Scientist: This site on a bacterial PRC-barrel domain-containing protein mixes greasy side chains with acidic and basic ones. How does a nanobody cover the former without stranding the charges?

The target is: MLKSITEIGNSRVIDFDDSRILGKVTNWIINPEQRKISAFLIKPTGLFKTTLAVSTMDVIEYGPKLIIVKNESALVAPQEVVHLPKLIRQRYKVLGNPVVTQANKKLGTVSELLFETIDSTIQRIYVEPNFLGALKQPDLIISADKIIQITPQKIVVQNDDYAWQPTKTTAIAAH

The starting nanobody is: EVQLVESGGGVVQPGGSLRLSCVASRINLRFRATAWYRQTPGNQRDWLATIFPRGLLKYADSVKGRFTVSRDNAKNTVYLQMNSLRPEDTALYYCRDLQYDYWGQGTLVTVSS

Predicted complex (target, then binder):
Amino acid sequence: MLKSITEIGNSRVIDFDDSRILGKVTNWIINPEQRKISAFLIKPTGLFKTTLAVSTMDVIEYGPKLIIVKNESALVAPQEVVHLPKLIRQRYKVLGNPVVTQANKKLGTVSELLFETIDSTIQRIYVEPNFLGALKQPDLIISADKIIQITPQKIVVQNDDYAWQPTKTTAIAAH
Amino acid sequence: EVQLVESGGGVVQPGGSLRLSCVASRINLRFRATAWYRQTPGNQRDWLATIFPRGLLKYADSVKGRFTVSRDNAKNTVYLQMNSLRPEDTALYYCRDLQYDYWGQGTLVTVSS
């Protein structure tokens, strides 16, 4: 099933075994090389709680603004999730990052990301066109297989004819 | 605002059955984790059972086999079917939305001969 990352970012975390509210999602961590959501960062219920993490491998069910884990032991210190401290330090955002082609043609910025709940793989990004006057254009939907590279600064996609964002030369030619 | 309203409580004899209802307003229970609790005077609320968004069910050991949770999406209602009731089941019964931590006002169940 496909899920929107922006919906998940405000989810409550509930355990299955005891039906307790464990906390809320405050962030998500992407592994750019695997093209996956690796973990969610959780603010636990209560005062003076440090941020914990849930590996996406430990999520039982995703609902609307809801994440279900088996029990409290799924919430661990970020250091206990493989590679997570390094991914956190890289401060990868994806949302709001610029999207460019391999030829450095600017397509816009990431407005949304969809991932597969079974394996946590990124499936699609939505690209909002750059702010160019009053004309509104629809978002471009880019399949993950067209993504060449995900970096902290930008997303690089294949050179392709993305019809909704013509170049100045193309617009003048009035194709 | 969100409201949860329990109903169906009453007085029953030991061994009897009762069905409680939890009706929600302003939220759709189809997509929620909804739980049942009960409370006796002087005690904290005890968790009994939960229905999760996809319909997975979890029961406390004390009621497993006697109580059944179900959901009617068309009526936006979660039910607690209570069978083989015992005097120790006498309590105020609450439903709770786990996502936003809303509680109903409760419905009283009395099991007495």

Colleague: It has to match both shape and polarity. Every structure and binding outcome here is computed, not measured. Numbering runs sequentially along each chain, without an antibody scheme. At the start, the binder's CDR2 lies against target Phe16, Glu61 and Ile68, its CDR3 meets target Arg12, Ile14 and Lys65, and its framework Trp47 hydrogen-bonds to target Ser19.

Scientist: What does Arg54Leu/Leu56Gln do in the binder's CDR2?

Colleague: It is predicted to be harmless, and the starting design stays the incumbent. Leu54 gives up the salt bridge to target Glu61 but retains the packing and backbone hydrogen bond, while Gln56 still rests on target Phe16. That salt bridge seems dispensable.

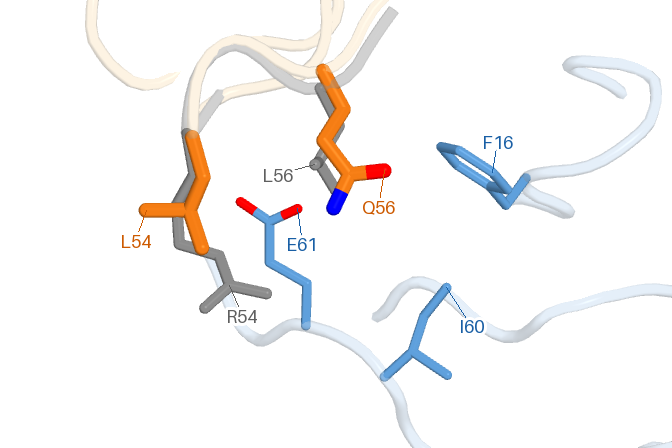
Arg54Leu/Leu56Gln beside target Phe16 and Glu61, with old side chains gray, new ones orange and target residues blue. Dashes in these pictures mark polar contacts in a single prediction; some don't hold up in repeat predictions, and the text doesn't count them.

Scientist: And Ala33Ser/Pro53Val/Arg54Leu, across CDR1 and CDR2?

Colleague: That ranks far worse, with no reliable placement on the target. Ala33 only grazes target Ile14 and Leu66, whereas Pro53 sits against target Glu61 and Leu66. Since the previous design tolerates Leu54, suspicion falls on the other two swaps.

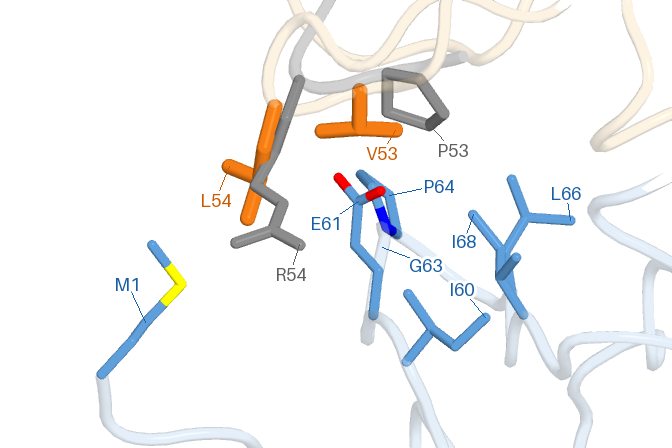
Pro53Val/Arg54Leu near target Glu61, Pro64 and Leu66.

Scientist: What about Phe52Tyr/Arg54Phe/Lys58Arg in CDR2?

Colleague: It is predicted to be very harmful, leaving the binding mode uncertain. In the incumbent, Phe52 nestles against target Phe16 and Ile68, and Lys58 pairs with target Asp17. A hydroxyl might suit that greasy patch poorly, but no single swap can be blamed.

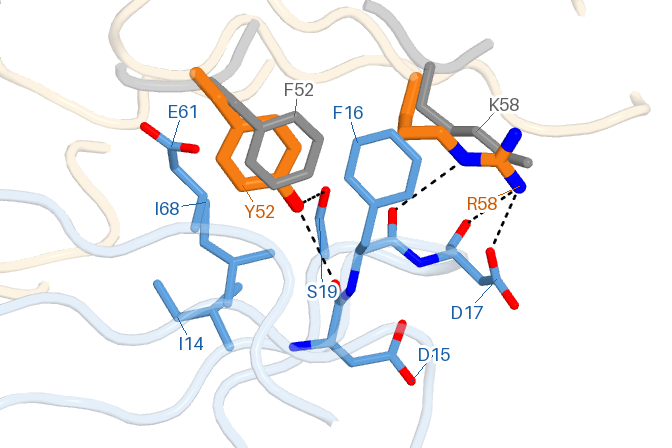
Phe52Tyr/Lys58Arg near target Phe16, Asp17 and Ile68.

Scientist: How does Tyr100Glu fare in CDR3?

Colleague: It ranks better and becomes the incumbent. Tyrosine hardly reaches target Lys65, while glutamate forms a salt bridge with it. The charge pairing apparently outweighs binder Gln99 losing its packing against that lysine.

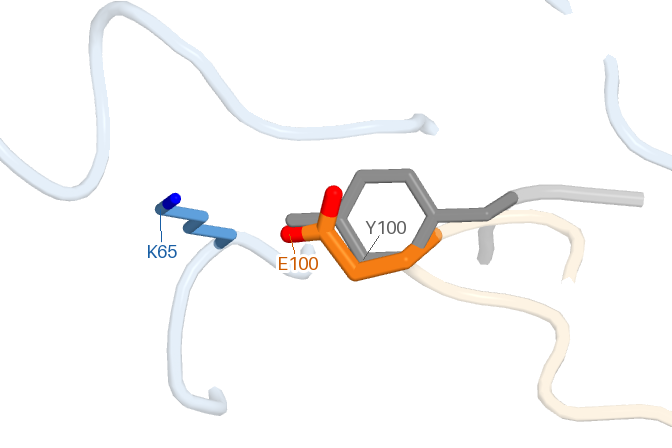
Tyr100Glu beside target Lys65.

Scientist: And then Glu100Asp?

Colleague: The ranking hardly moves, so Glu100 stays. The shorter aspartate makes no lasting target contact, which means the bridge alone cannot explain the earlier gain. Negative charge nearby, or simply removing tyrosine, may contribute.

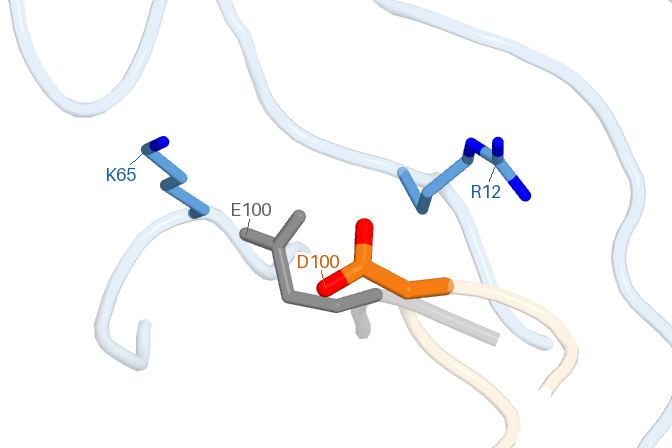
Glu100Asp near target Arg12 and Lys65.

Scientist: What happens with Pro53Lys alone?

Colleague: It is expected to reduce affinity sharply, and no dependable complex emerges. The incumbent's proline leans on target Leu66. A flexible, charged lysine probably fits that hydrophobic neighbour badly and may loosen the loop.

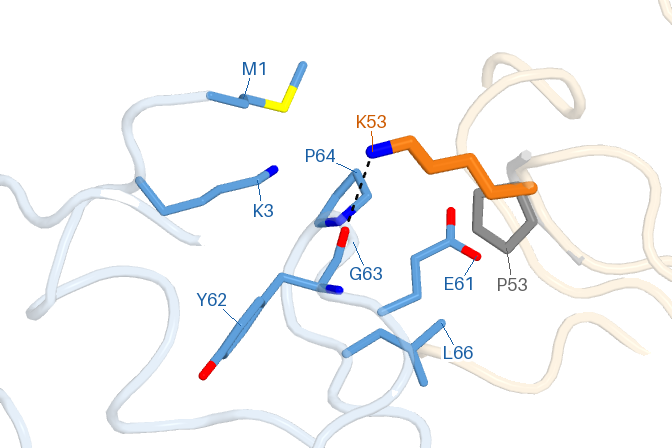
Pro53Lys near target Lys3, Glu61 and Leu66.

Scientist: How about Phe52Thr/Leu56Ile/Leu98Ile, spanning CDR2 and CDR3?

Colleague: This design ranks worse. Thr52 still meets target Phe16 and Ile68 and adds a hydrogen bond to target Glu61. Ile56 keeps target Phe16, and Ile98 touches target Ser19 as well as Ile14. These contacts don't explain the drop, though threonine covers less surface than a ring.

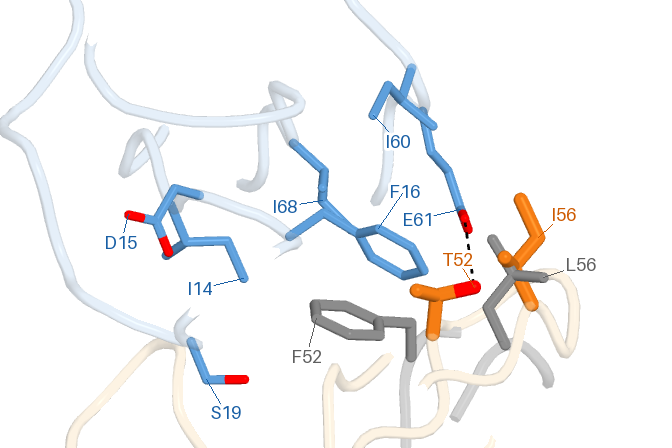
Phe52Thr/Leu56Ile near target Phe16, Glu61 and Ile68.

Scientist: What comes of Arg54Tyr/Leu56Met?

Colleague: It is expected to enhance affinity greatly, and both swaps join Glu100 in the incumbent. Tyr54 loses arginine's backbone hydrogen bond to target Glu61 but still lies against that residue, and it adds packing with target Met1 and a hydrogen bond to target Lys3. Where leucine meets only target Phe16, flexible Met56 also reaches target Ile60 and Glu61. Broader coverage is the likely reason, with credit going to the pair.

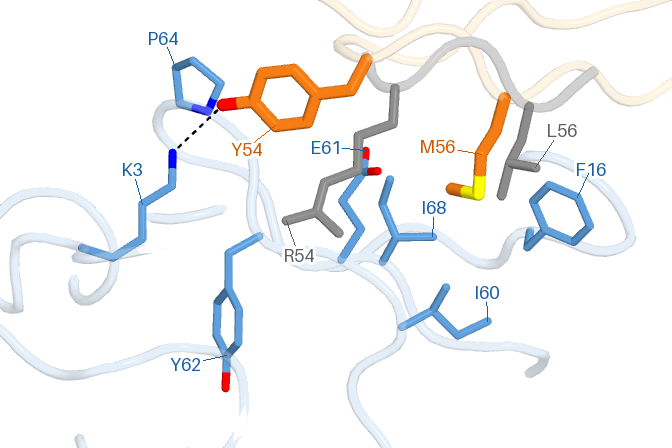
Arg54Tyr/Leu56Met near target Lys3, Phe16, Ile60 and Glu61.

Scientist: And Asp101Glu in CDR3?

Colleague: It ranks about level and isn't kept. The longer side chain stays against target Ile21 and gains a salt bridge to target Arg12, while CDR2 picks up some packing. Evidently extra contacts need not improve a design.

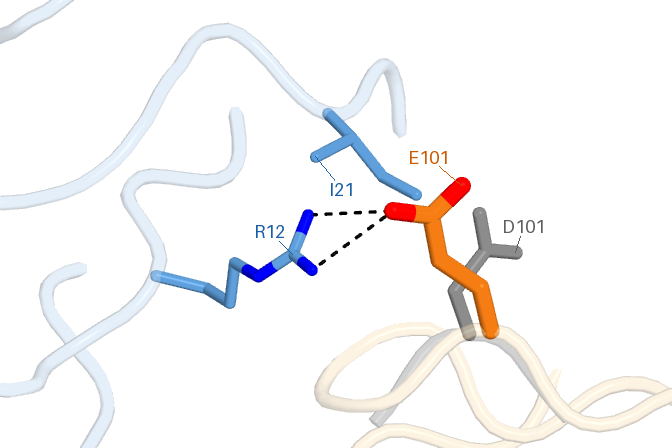
Asp101Glu beside target Arg12 and Ile21.

Scientist: Where does Phe52Ile/Leu57Phe/Leu98Tyr land?

Colleague: It ranks far worse. Ile52 holds target Ile68 but loses target Phe16, and position 57 goes from grazing that ring to no stable contact. Tyr98 gains a hydrogen bond to the backbone of target Ser19, yet binder Trp47 loses its own bond to that serine, and Met56 leaves target Ile60. The losses plausibly dominate.

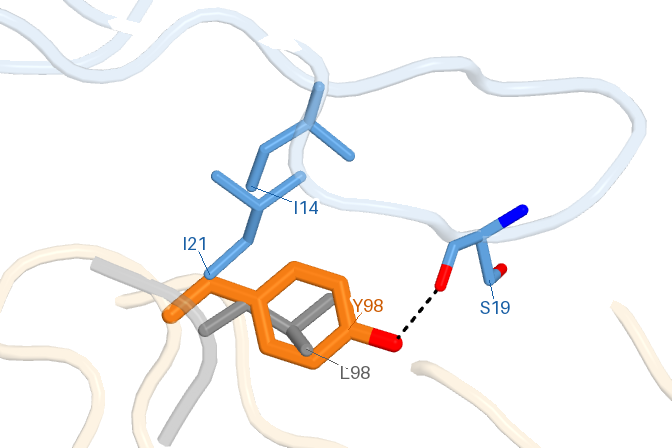
Leu98Tyr near target Ile14, Ser19 and Ile21.

Scientist: What of Ala33Val/Pro53Leu?

Colleague: The pair is predicted to be harmful. Val33 now presses on target Ile14 and Leu53 retains target Leu66, but binder Trp47 parts from target Asp18, and Tyr54 from target Met1. The added bulk may shift the binder.

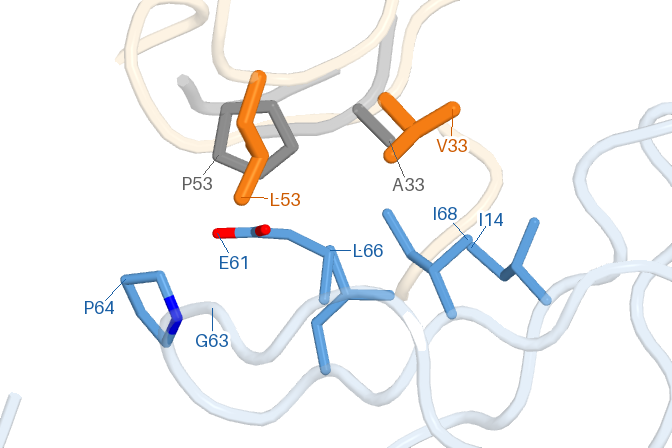
Ala33Val/Pro53Leu near target Ile14, Glu61 and Leu66.

Scientist: And Met56Phe by itself?

Colleague: Expected affinity falls steeply. Phenylalanine keeps target Glu61 but loses target Phe16 and Ile60, and binder Trp47 and Tyr54 shed the same contacts as in the previous design. A rigid ring probably cannot follow the surface as methionine does.

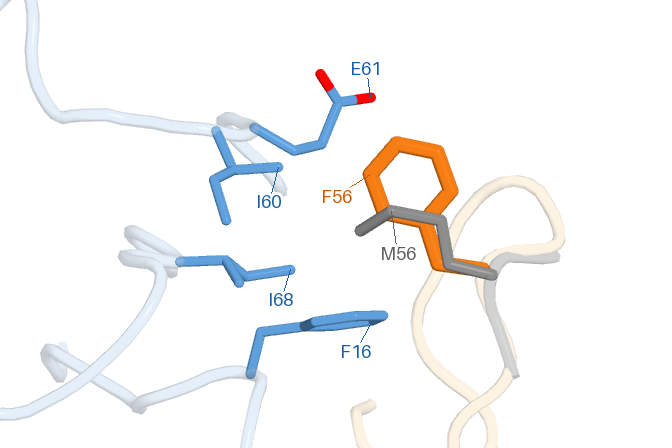
Met56Phe near target Phe16, Ile60 and Glu61.

Scientist: How does Thr50Leu/Leu57Phe/Asp101Tyr compare?

Colleague: It ranks far worse, without a trustworthy pose. Leucine lacks the hydroxyl that CDR2's Thr50 can offer its hydrogen-bond partner, target Ser19. That may matter, but so may the new rings at position 57, near target Phe16, and position 101, beside target Ile21.

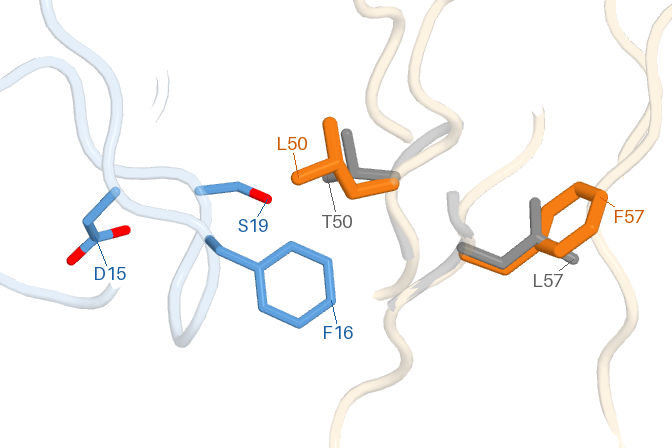
Thr50Leu/Leu57Phe laid onto the earlier design's pose, near target Asp15, Phe16 and Ser19.

Scientist: What does Phe52Val do alone?

Colleague: It is predicted to be very harmful. Valine still touches target Phe16 and Ile68, while binder Trp47 loses target Asp18 and Tyr54 gains a backbone hydrogen bond to target Glu61. Those modest changes hardly explain the drop, so I infer that the ring's size and flat face matter.

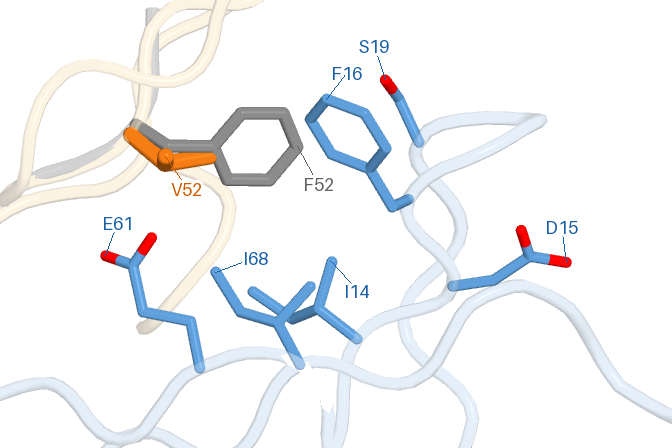
Phe52Val near target Ile14, Phe16 and Ile68.

Scientist: And Lys58Asn/Gln99Asn/Asp101Glu?

Colleague: Together they are predicted to be helpful, and all enter the incumbent. Lys58 merely rests on target Phe16 and Asp17 by this stage, whereas Asn58's short amide hydrogen-bonds to their backbone. Asn99 keeps target Pro64 and Leu66 but drops a backbone hydrogen bond to target Arg12. Glu101 trades target Ile21 for a salt bridge with that arginine, although binder Arg96 brings a like charge close. Since Glu101 alone makes little difference, the asparagines or the combination probably account for the gain.

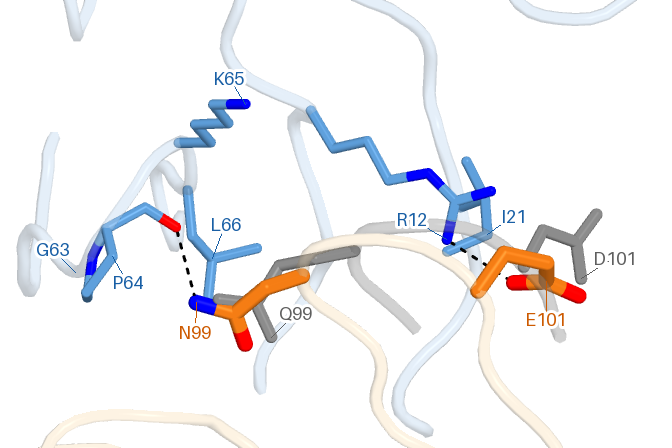
Gln99Asn/Asp101Glu near target Arg12, Ile21, Pro64 and Leu66.

Scientist: What about Phe52Ser/Asn58Thr/Glu101Trp?

Colleague: That design ranks far worse and has no convincing docked arrangement. It removes the ring facing target Phe16 and Ile68, the amide facing the target backbone, and the charge facing target Arg12. Any of these could contribute.

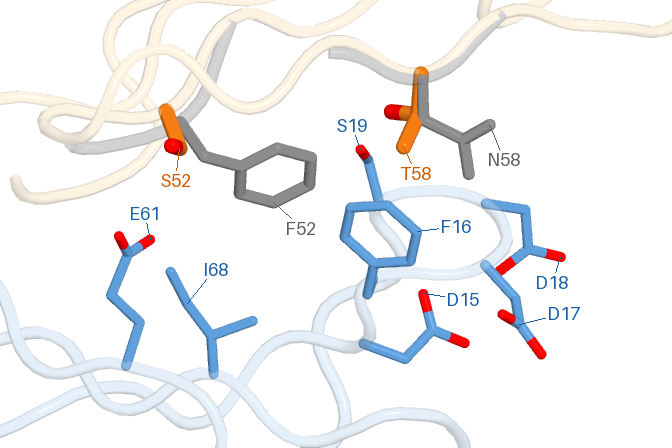
Phe52Ser/Asn58Thr laid onto the earlier design's pose, near target Phe16, Asp17 and Ile68.

Scientist: Which design is best overall?

Colleague: The one carrying Arg54Tyr/Leu56Met/Lys58Asn/Gln99Asn/Tyr100Glu/Asp101Glu. It ranks far better than the start, and its interface is modelled with confidence.

Its sequence is: EVQLVESGGGVVQPGGSLRLSCVASRINLRFRATAWYRQTPGNQRDWLATIFPYGMLNYADSVKGRFTVSRDNAKNTVYLQMNSLRPEDTALYYCRDLNEEYWGQGTLVTVSS

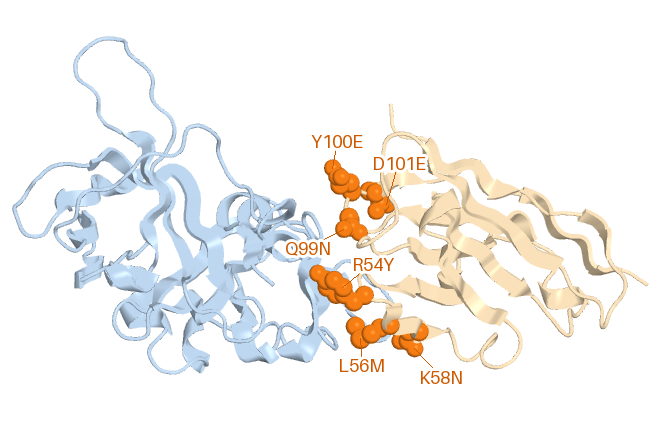
The whole final complex, with the target pale blue, the binder pale orange and side chains that differ from the start as orange spheres.

Scientist: So what does this target want from a binder?

Colleague: The predictions favor a closely fitted, largely hydrophobic CDR2: Phe52 over target Phe16 and Ile68, proline at 53, Tyr54 along target Met1 and Glu61, and pliable Met56 reaching target Ile60. In CDR3, Leu98 covers target Ile14. Around these they favor polar partners, with Trp47 and Thr50 bonding to target Ser19, short amides at 58 and 99 meeting the target backbone, and acids at 100 and 101 facing target Lys65 and Arg12, though several of these are supported only in combination. They disfavor shrinking Phe52, replacing Pro53 or putting phenylalanine at 56, and they do not reliably reward an extra salt bridge.